# Fitting an antibody to a Gp138 family spike protein

How can a binder grip a surface where charged side chains, hydrophobic groups and exposed backbone lie side by side? Each calls for a different partner, and burying a polar group without one costs energy. That is the problem posed by this site on a Gp138 family membrane-puncturing spike protein from Lactobacillaceae.

Target sequence: MPKKRKVAIDAKNKQTTFLKGVFSDYLKTIINCHMIGRIISYDRDSHRCDVQPLPLQSDGDKRATLTEVIMPASLYLNDKLTISVGSVVWVGFCDREMDNWNGKSNYTLATKRMHSLQDAVVEAVIES

Starting antibody Fv: VH: EVQLLESGGGLVQPGGSLRLSCAASGFTFSNYPMMWVRQAPGKGLEWVSSIMNDGDTIFYADTVKGRFTISRDNSKNTLYLQMNSLRAEDTAVYYCARLEITINEYREYWGQGTLVTVSS VL: QSALTQPASVSGSPGQSITISCTGTSSNIGKRNYVSWYQQHPGKAPKLMIYDKSYRASGVSNRFSGSKSGNTASLTISGLQAEDEADYYCSSGLQSLQGVFGTGTKVTVL

Here is the predicted structure of the unmutated complex.
Amino acid sequence: MPKKRKVAIDAKNKQTTFLKGVFSDYLKTIINCHMIGRIISYDRDSHRCDVQPLPLQSDGDKRATLTEVIMPASLYLNDKLTISVGSVVWVGFCDREMDNWNGKSNYTLATKRMHSLQDAVVEAVIES
Amino acid sequence: EVQLLESGGGLVQPGGSLRLSCAASGFTFSNYPMMWVRQAPGKGLEWVSSIMNDGDTIFYADTVKGRFTISRDNSKNTLYLQMNSLRAEDTAVYYCARLEITINEYREYWGQGTLVTVSS
Amino acid sequence: QSALTQPASVSGSPGQSITISCTGTSSNIGKRNYVSWYQQHPGKAPKLMIYDKSYRASGVSNRFSGSKSGNTASLTISGLQAEDEADYYCSSGLQSLQGVFGTGTKVTVL
């Protein structure tokens, strides 16, 4: 009768897997992709808004307000859509900083920011 | 039509408490931020407090922080102002107002006010 | 903090233009365009006339215009009429749910 081979789990493999898990979790906490939030102010001249994130921190405290979030033309020119202070929105964070962005032209990066809360755009209205 | 009716004003001694109510009708109350603004007799307007439509985001004027509490009950279409540790300078007509802040325009709708008198 | 500063009174004859100033700081009027103007007749609630420094509220005559420069906002009433006699207040920040009003200006039509 053929003997079943026991698979030995190397202690270094378990330690390496744990360390990769901790590092992966850390990366996920510092890379910002999207946030659901509530509009708390809107500037009609600049088309920028402040957004209060709806997810609380683990201790139950509110997250910091997202300031100067871009309201894109696809939303503020849509006359079939009501957007107001109090609306719930889906916020996206840009892969690269937008400090030198000025309209339609290419721009050079001013910083090394990536996936930052500072570089936010409203992508959709979830609740108007 | 939008209607806001303040109530709960009256005469109270310094150190006392009052609770003001603002009954809303003619609109979906839970969609709008609300505020309280007061006006002492013969004096100017003073913003007191504001509350977001969900009841979680709240702001107070420095003159009332720690003494006044704004709240809302969206199921009863009612805005409240709990006023504690009242002082003579809190004597005023208290207005509630609905804020309509859209990306296109800004509108306000005001009640007619309720008088609070703080006197010995 | 401190109320925005307005002159206590301004007067004019029918048909004239008057201007009411509203002076604040770089942290309120100087920071954003959330400047509003209100008209209040005796015994009545205030009525919003101008918002975002220069936008007229719905139904407000084009005789009312607003502007801002630095830390000072201005309301101009052209073609002054008897019904314009009222108290006028500026404010800053109510659209972000944190506000301050001006000290108020009584307009008298001579």

Nothing here is measured: all structures and effects on binding are computed predictions. H: and L: mark the antibody's heavy and light chains, each numbered sequentially, and unprefixed residues belong to the target.

At the start, CDR-H3 lies along Ile83 to Val85, CDR-H2 meets Arg38 and Lys62, and the light chain engages Tyr42, Arg44 and Asp45. Each round edits the best design so far and is compared with it.

## Round 1

Would H:Ile101Phe be predicted to mature affinity?

Result: No, it sharply erodes predicted affinity. In CDR-H3, H:Ile101 rests against Val85 and shares a backbone hydrogen bond with it. The variant cannot be placed reliably, so its contacts are unknown, but the ring may be too bulky. The edit is dropped.

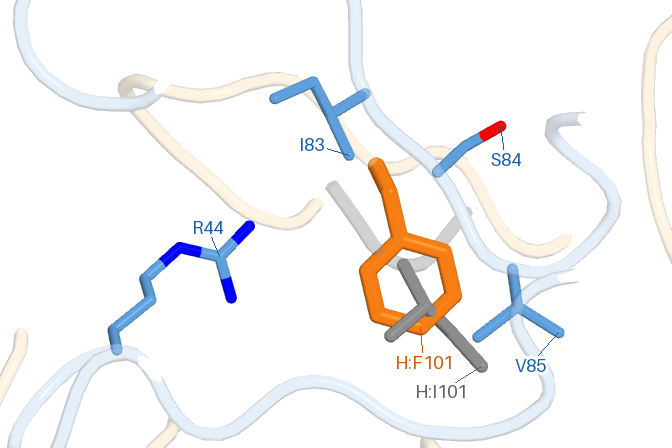
H:Ile101Phe beside target Arg44, Ile83, Ser84 and Val85, with the old side chain gray, the new one orange and target residues blue. Only one of the repeated predictions is pictured each time, with dashes for its possible hydrogen bonds; the text follows the consensus of the predictions, so the two can differ.

## Round 2

Does H:Thr102Val weaken predicted binding?

Result: No, binding looks unaffected. This CDR-H3 residue keeps its backbone hydrogen bond to Arg44, while its packing shifts from Ser84 to Thr82. Valine has threonine's shape, so the hydroxyl appears dispensable. Threonine stays.

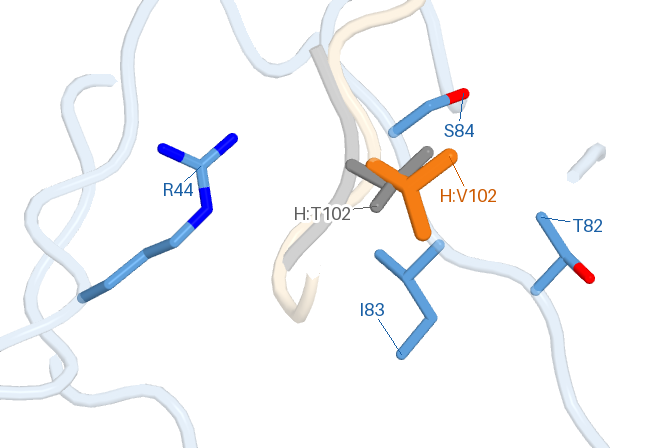
H:Thr102Val with target Arg44, Thr82, Ile83 and Ser84.

## Round 3

In the model, does L:Ser96Gln tighten or loosen the complex?

Result: Neither; the modelled complex is about as tight. The CDR-L3 serine only grazes Ile40 and Ser41, whereas glutamine hydrogen-bonds to the Tyr42 backbone. L:Leu97 also gains contact with Val85, but L:Asn33 loses its bond to Asp45, so the changes may cancel. Serine stays.

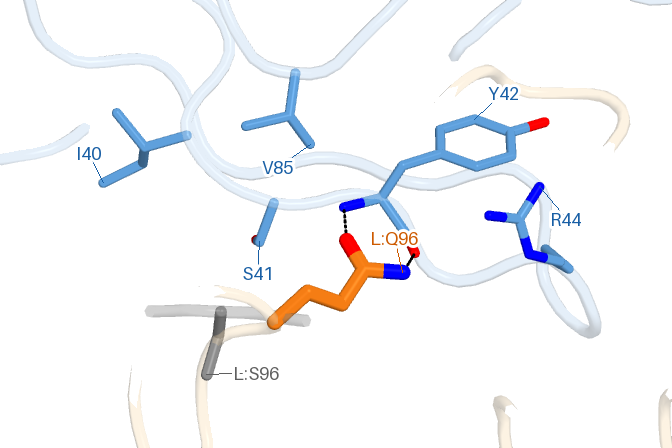
L:Ser96Gln with target Ile40, Ser41, Tyr42, Arg44 and Val85.

## Round 4

Would H:Asp54Asn/H:Asp56Tyr/L:Asp52Thr/L:Ser96Phe count as affinity-maturing in the model?

Result: No, predicted affinity falls. Beforehand, H:Asp54 in CDR-H2 forms a salt bridge with Arg38, and L:Asp52 in CDR-L2 with Arg44. The H:Asp56 backbone bonds to Lys62, while L:Ser96 makes little contact. The variant's pose is uncertain. Removing the arginines' acidic partners is a plausible cause, but no edit can be singled out. All are dropped.

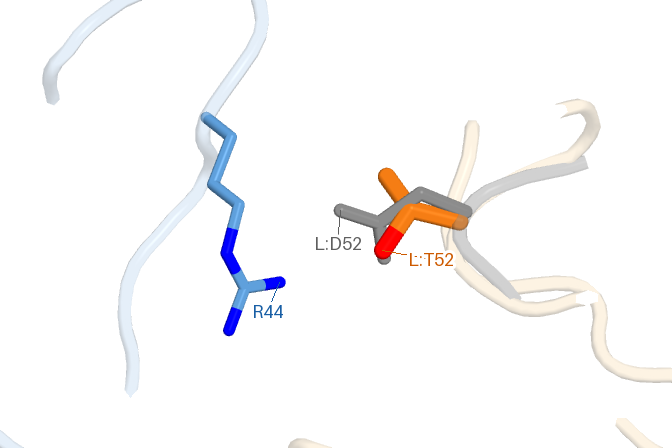
L:Asp52Thr near target Arg44, with the variant laid onto the earlier design's pose.

## Round 5

Does H:Ile103Tyr weaken binding in the model?

Result: Yes, it does. H:Ile103 of CDR-H3 nestles among Tyr42, Tyr76 and Ile83, with backbone bonds to Arg44 and Ile83. Tyrosine yields no dependable pose, perhaps because its ring overfills this hydrophobic niche. It is discarded.

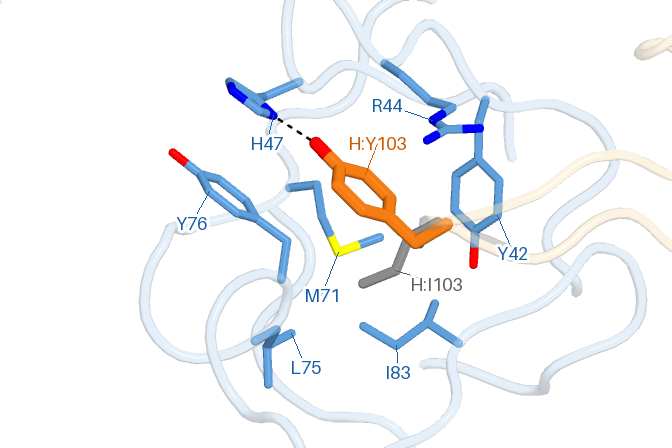
H:Ile103Tyr among target Tyr42, Arg44, Met71, Tyr76 and Ile83.

## Round 6

Is H:Asn104Arg predicted to tighten or loosen the complex?

Result: It tightens the modelled complex. The CDR-H3 asparagine merely brushes Arg44 and Tyr76. Arginine hydrogen-bonds to the backbone of Tyr76, Asn78 and Leu81 and lies against Asp79. Its reach and hydrogen-bond donors probably outweigh the loss of the H:Ile103 backbone bond to Arg44. The edit is carried forward.

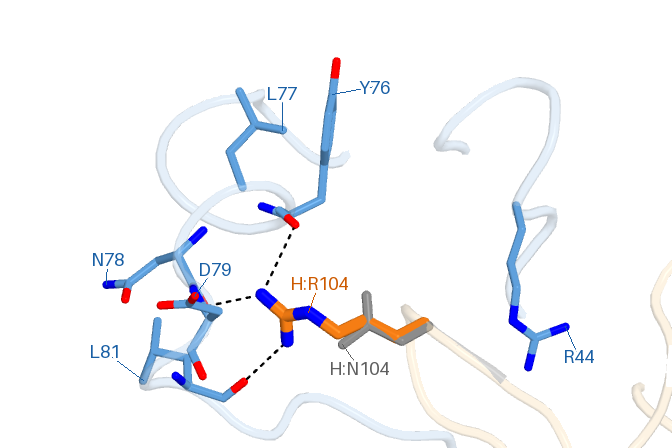
H:Asn104Arg with target Tyr76, Leu77, Asn78, Asp79 and Leu81.

## Round 7

Would L:Ser96Val be expected to mature affinity?

Result: No, predicted affinity stays flat. Valine gives up serine's faint touch on Ile40 and Ser41. Elsewhere, H:Ile103 regains its bond to Arg44, L:Tyr34 bonds to the Asp43 backbone and L:Tyr55 leans on Arg44, while L:Gln95 loses its Arg44 bond. This reshuffling brings no evident benefit, and serine stays.

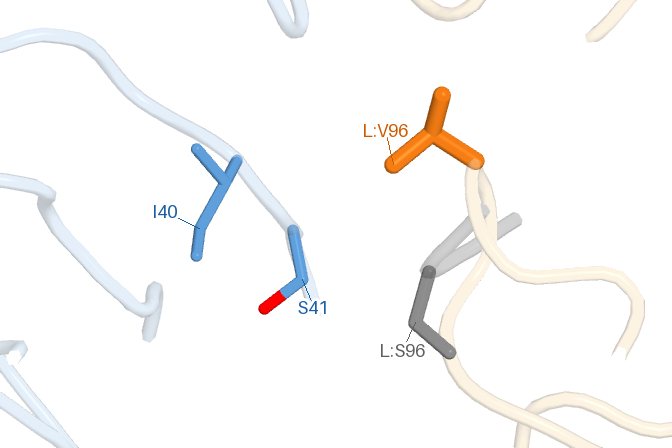
L:Ser96Val near target Ile40 and Ser41.

## Round 8

Does L:Gln95Trp weaken computed binding?

Result: Yes, it does. The CDR-L3 glutamine hydrogen-bonds to Arg44, whereas tryptophan rests on Ser41, and H:Ile103 recovers its Arg44 bond. The glutamine's bond also disappears in round 7 without penalty, so tryptophan's bulk may be part of the cost. The edit is dropped.

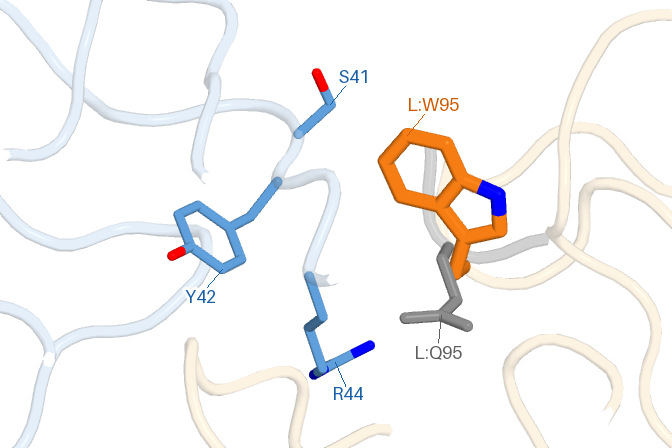
L:Gln95Trp with target Ser41, Tyr42 and Arg44.

## Round 9

In the model, does H:Asn31Tyr tighten or loosen the complex?

Result: Neither, to any clear degree. The CDR-H1 asparagine only skims Val85, and tyrosine finds no lasting partner, suggesting a peripheral position. L:Arg32 loses its salt bridge to Glu68 at no apparent cost. Asparagine stays.

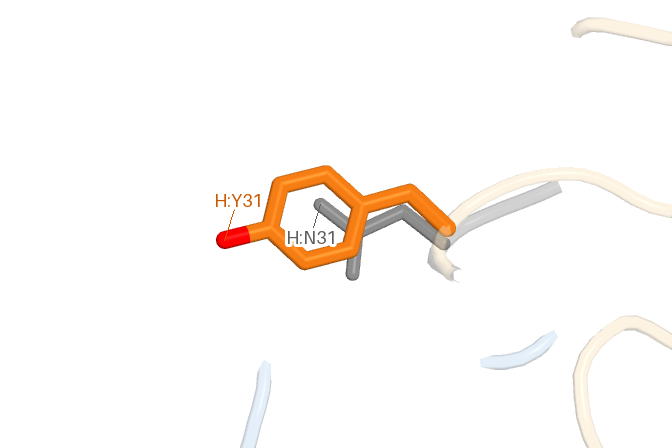
H:Asn31Tyr, with no target residue close enough to draw.

## Round 10

Would H:Asp56Glu count as affinity-maturing in the model?

Result: No, predicted affinity holds level. Both residues bond to Lys62 through the CDR-H2 backbone, which likely explains why a longer side chain adds nothing. Aspartate stays.

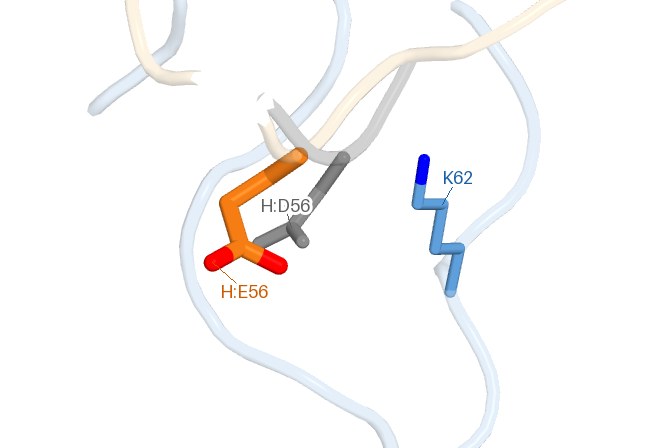
H:Asp56Glu beside target Lys62.

## Round 11

Does H:Arg104Tyr weaken predicted binding?

Result: No, binding looks unaffected. Tyrosine keeps the hydrogen bonds to the Tyr76 and Asn78 backbone, loses the one to Leu81, and leans on Tyr76 instead of Asp79. Reach and hydrogen bonding therefore seem to matter more than positive charge. Arginine stays.

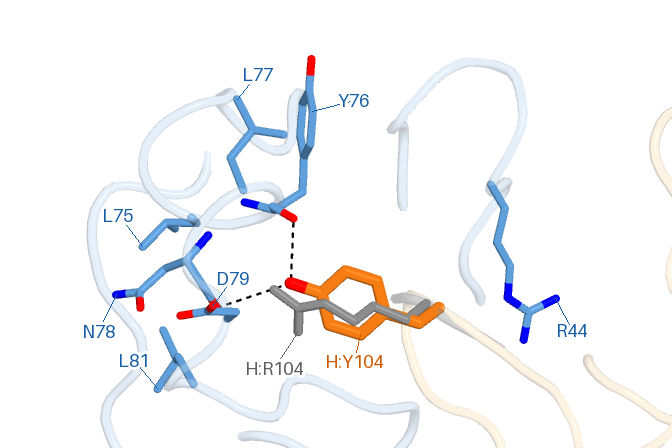
H:Arg104Tyr with target Tyr76, Asn78, Asp79 and Leu81.

## Round 12

Is H:Ile103Val predicted to tighten or loosen the complex?

Result: It tightens the modelled complex. Valine preserves isoleucine's contacts with Tyr42, Tyr76 and Ile83, including the backbone bond to Ile83, and also touches Met71. The smaller side chain may seat more comfortably, consistent with tyrosine's poor showing here. The edit is carried forward.

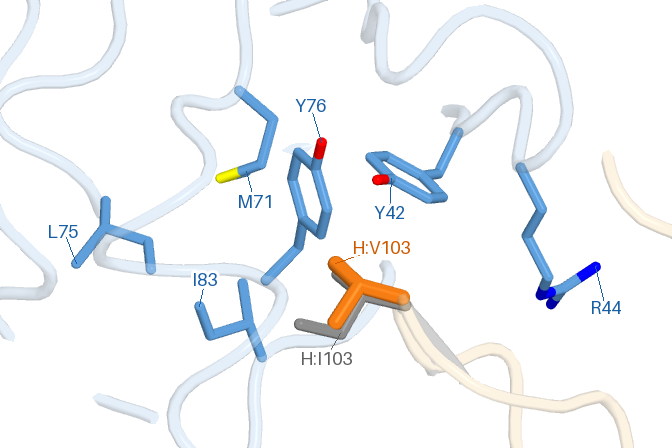
H:Ile103Val among target Tyr42, Met71, Tyr76 and Ile83.

## Round 13

Would H:Glu105Gly be expected to mature affinity?

Result: No, predicted affinity stays flat. This CDR-H3 position bonds to Arg44 through its backbone, which glycine does too, so the acidic side chain seems unnecessary. L:Tyr34 loses its bond to the Tyr42 backbone. Glutamate stays in this round.

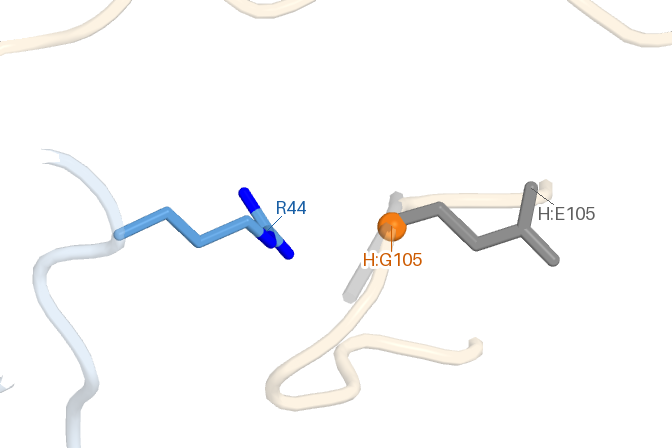
H:Glu105Gly beside target Arg44.

## Round 14

Does H:Met52Leu/H:Glu105Gly/L:Ser54Asn/L:Tyr55Arg weaken binding in the model?

Result: No, it strengthens predicted binding. In CDR-L2, L:Tyr55 by now hardly reaches Asp45; arginine forms a salt bridge with it, as does neighbouring L:Lys53. In CDR-H2, leucine keeps methionine's contacts with Arg38 and Val85 but loses Ile40. H:Gly105 retains the backbone bond to Arg44, and neither residue at L:54 steadily contacts the target.

Charge pairing at Asp45 is an attractive explanation, but only the glycine edit has been tried alone, with a neutral outcome. All four edits are carried forward.

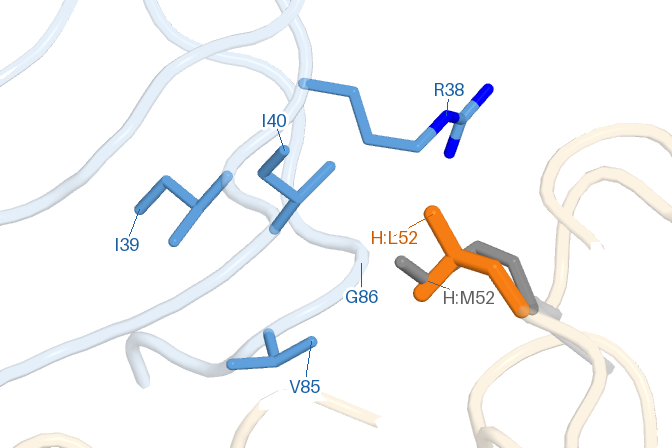
H:Met52Leu with target Arg38, Ile40, Val85 and Gly86.

## Round 15

In the model, does H:Arg104Pro tighten or loosen the complex?

Result: It loosens the complex. In the best design so far, arginine bonds to the Leu77 and Asn78 backbone and forms a salt bridge with Asp79. Proline, short and unable to donate hydrogen bonds, only grazes Arg44. New contacts from H:Val103 and L:Arg55 to Arg44 apparently do not compensate. Arginine stays.

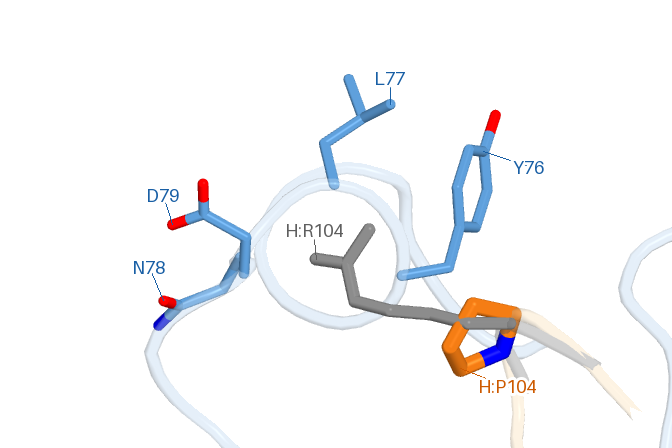
H:Arg104Pro with target Tyr76, Leu77, Asn78 and Asp79.

## Round 16

Would H:Ile101Phe be predicted to mature affinity in the present design?

Result: No, it erodes predicted affinity severely. Phenylalanine keeps isoleucine's packing and backbone bond with Val85, but H:Asn53 loses its packing and hydrogen bond with Gly86. The ring may disturb the adjacent CDR-H2, though the contacts alone hardly explain so large a drop. Isoleucine stays.

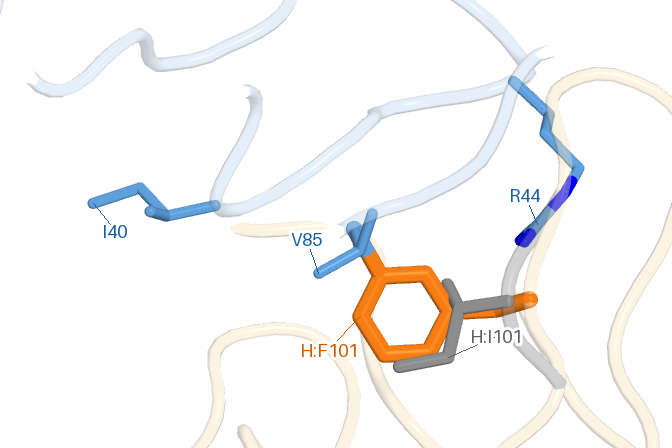
H:Ile101Phe with target Ile40, Arg44 and Val85.

## Round 17

Does H:Pro33Ile/H:Leu52Tyr/L:Tyr51Phe/L:Lys53Gly weaken computed binding?

Result: Yes, greatly. In CDR-H1, isoleucine presses on Val85, which proline only brushes. Tyrosine at H:52 exchanges Arg38 and Val85 for Ile40, and glycine at L:53 forfeits the Asp45 salt bridge. Framework position L:51 has only a faint touch on Arg44 either way. H:Asn53 also loses Gly86, and L:Tyr34 its packing against Tyr42. Crowding near Val85 and the lost charge could both contribute, but their effects cannot be separated. All are dropped.

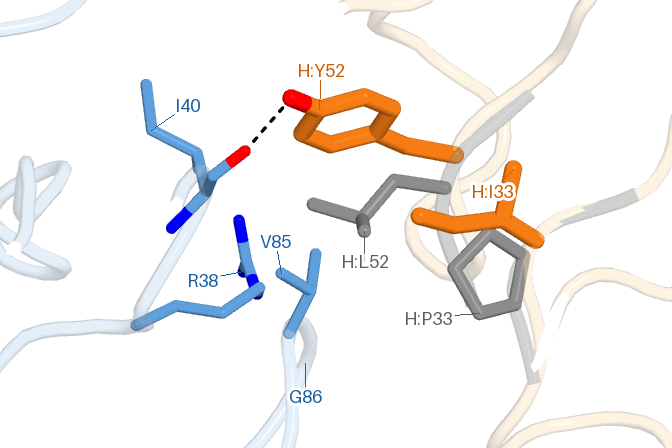
H:Leu52Tyr/H:Pro33Ile with target Arg38, Ile40, Val85 and Gly86.

## What this target wants

The best design overall comes from round 14 and carries H:Met52Leu/H:Ile103Val/H:Asn104Arg/H:Glu105Gly/L:Ser54Asn/L:Tyr55Arg. It is predicted to bind far better than the start, with a confidently modelled interface.

Final sequence: VH: EVQLLESGGGLVQPGGSLRLSCAASGFTFSNYPMMWVRQAPGKGLEWVSSILNDGDTIFYADTVKGRFTISRDNSKNTLYLQMNSLRAEDTAVYYCARLEITVRGYREYWGQGTLVTVSS VL: QSALTQPASVSGSPGQSITISCTGTSSNIGKRNYVSWYQQHPGKAPKLMIYDKNRRASGVSNRFSGSKSGNTASLTISGLQAEDEADYYCSSGLQSLQGVFGTGTKVTVL

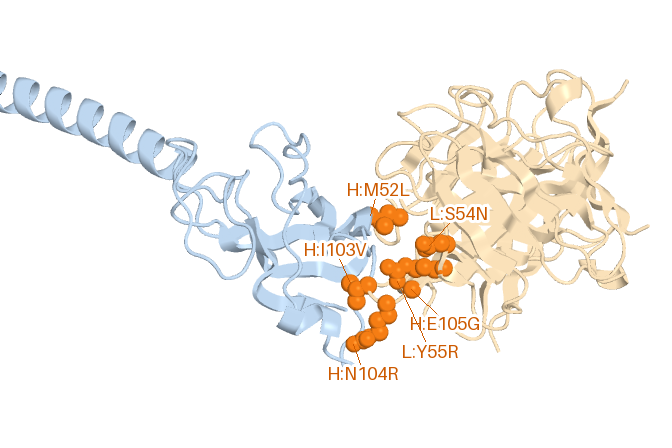
The final complex, with the target pale blue, the binder pale orange and side chains that differ from the start as orange spheres.

The predictions favor a CDR-H3 that pairs its backbone with Ile83 and Val85, holding isoleucine at H:101 and a compact valine at H:103. At H:104 they favor a long hydrogen-bond donor, arginine or tyrosine, that reaches the target backbone around Asn78. H:102 and H:105 bond to Arg44 through backbone and tolerate the substitutions tried.

Around this core, the favored design matches charges: H:Asp54 with Arg38, L:Asp52 with Arg44, and L:Lys53 and L:Arg55 with Asp45, although these pairs are never tested singly. It also keeps H:Leu52 against Val85, H:Asn53 at Gly86, L:Tyr34 on Tyr42 and L:Gln95 at Arg44. Single edits at H:31, H:56 and L:96 offer no predicted gain.

The predictions argue against aromatic rings at H:101 and H:103, tryptophan at L:95 and proline at H:104. More tentatively, they discourage crowding Val85 or removing the partners of the target's charged residues.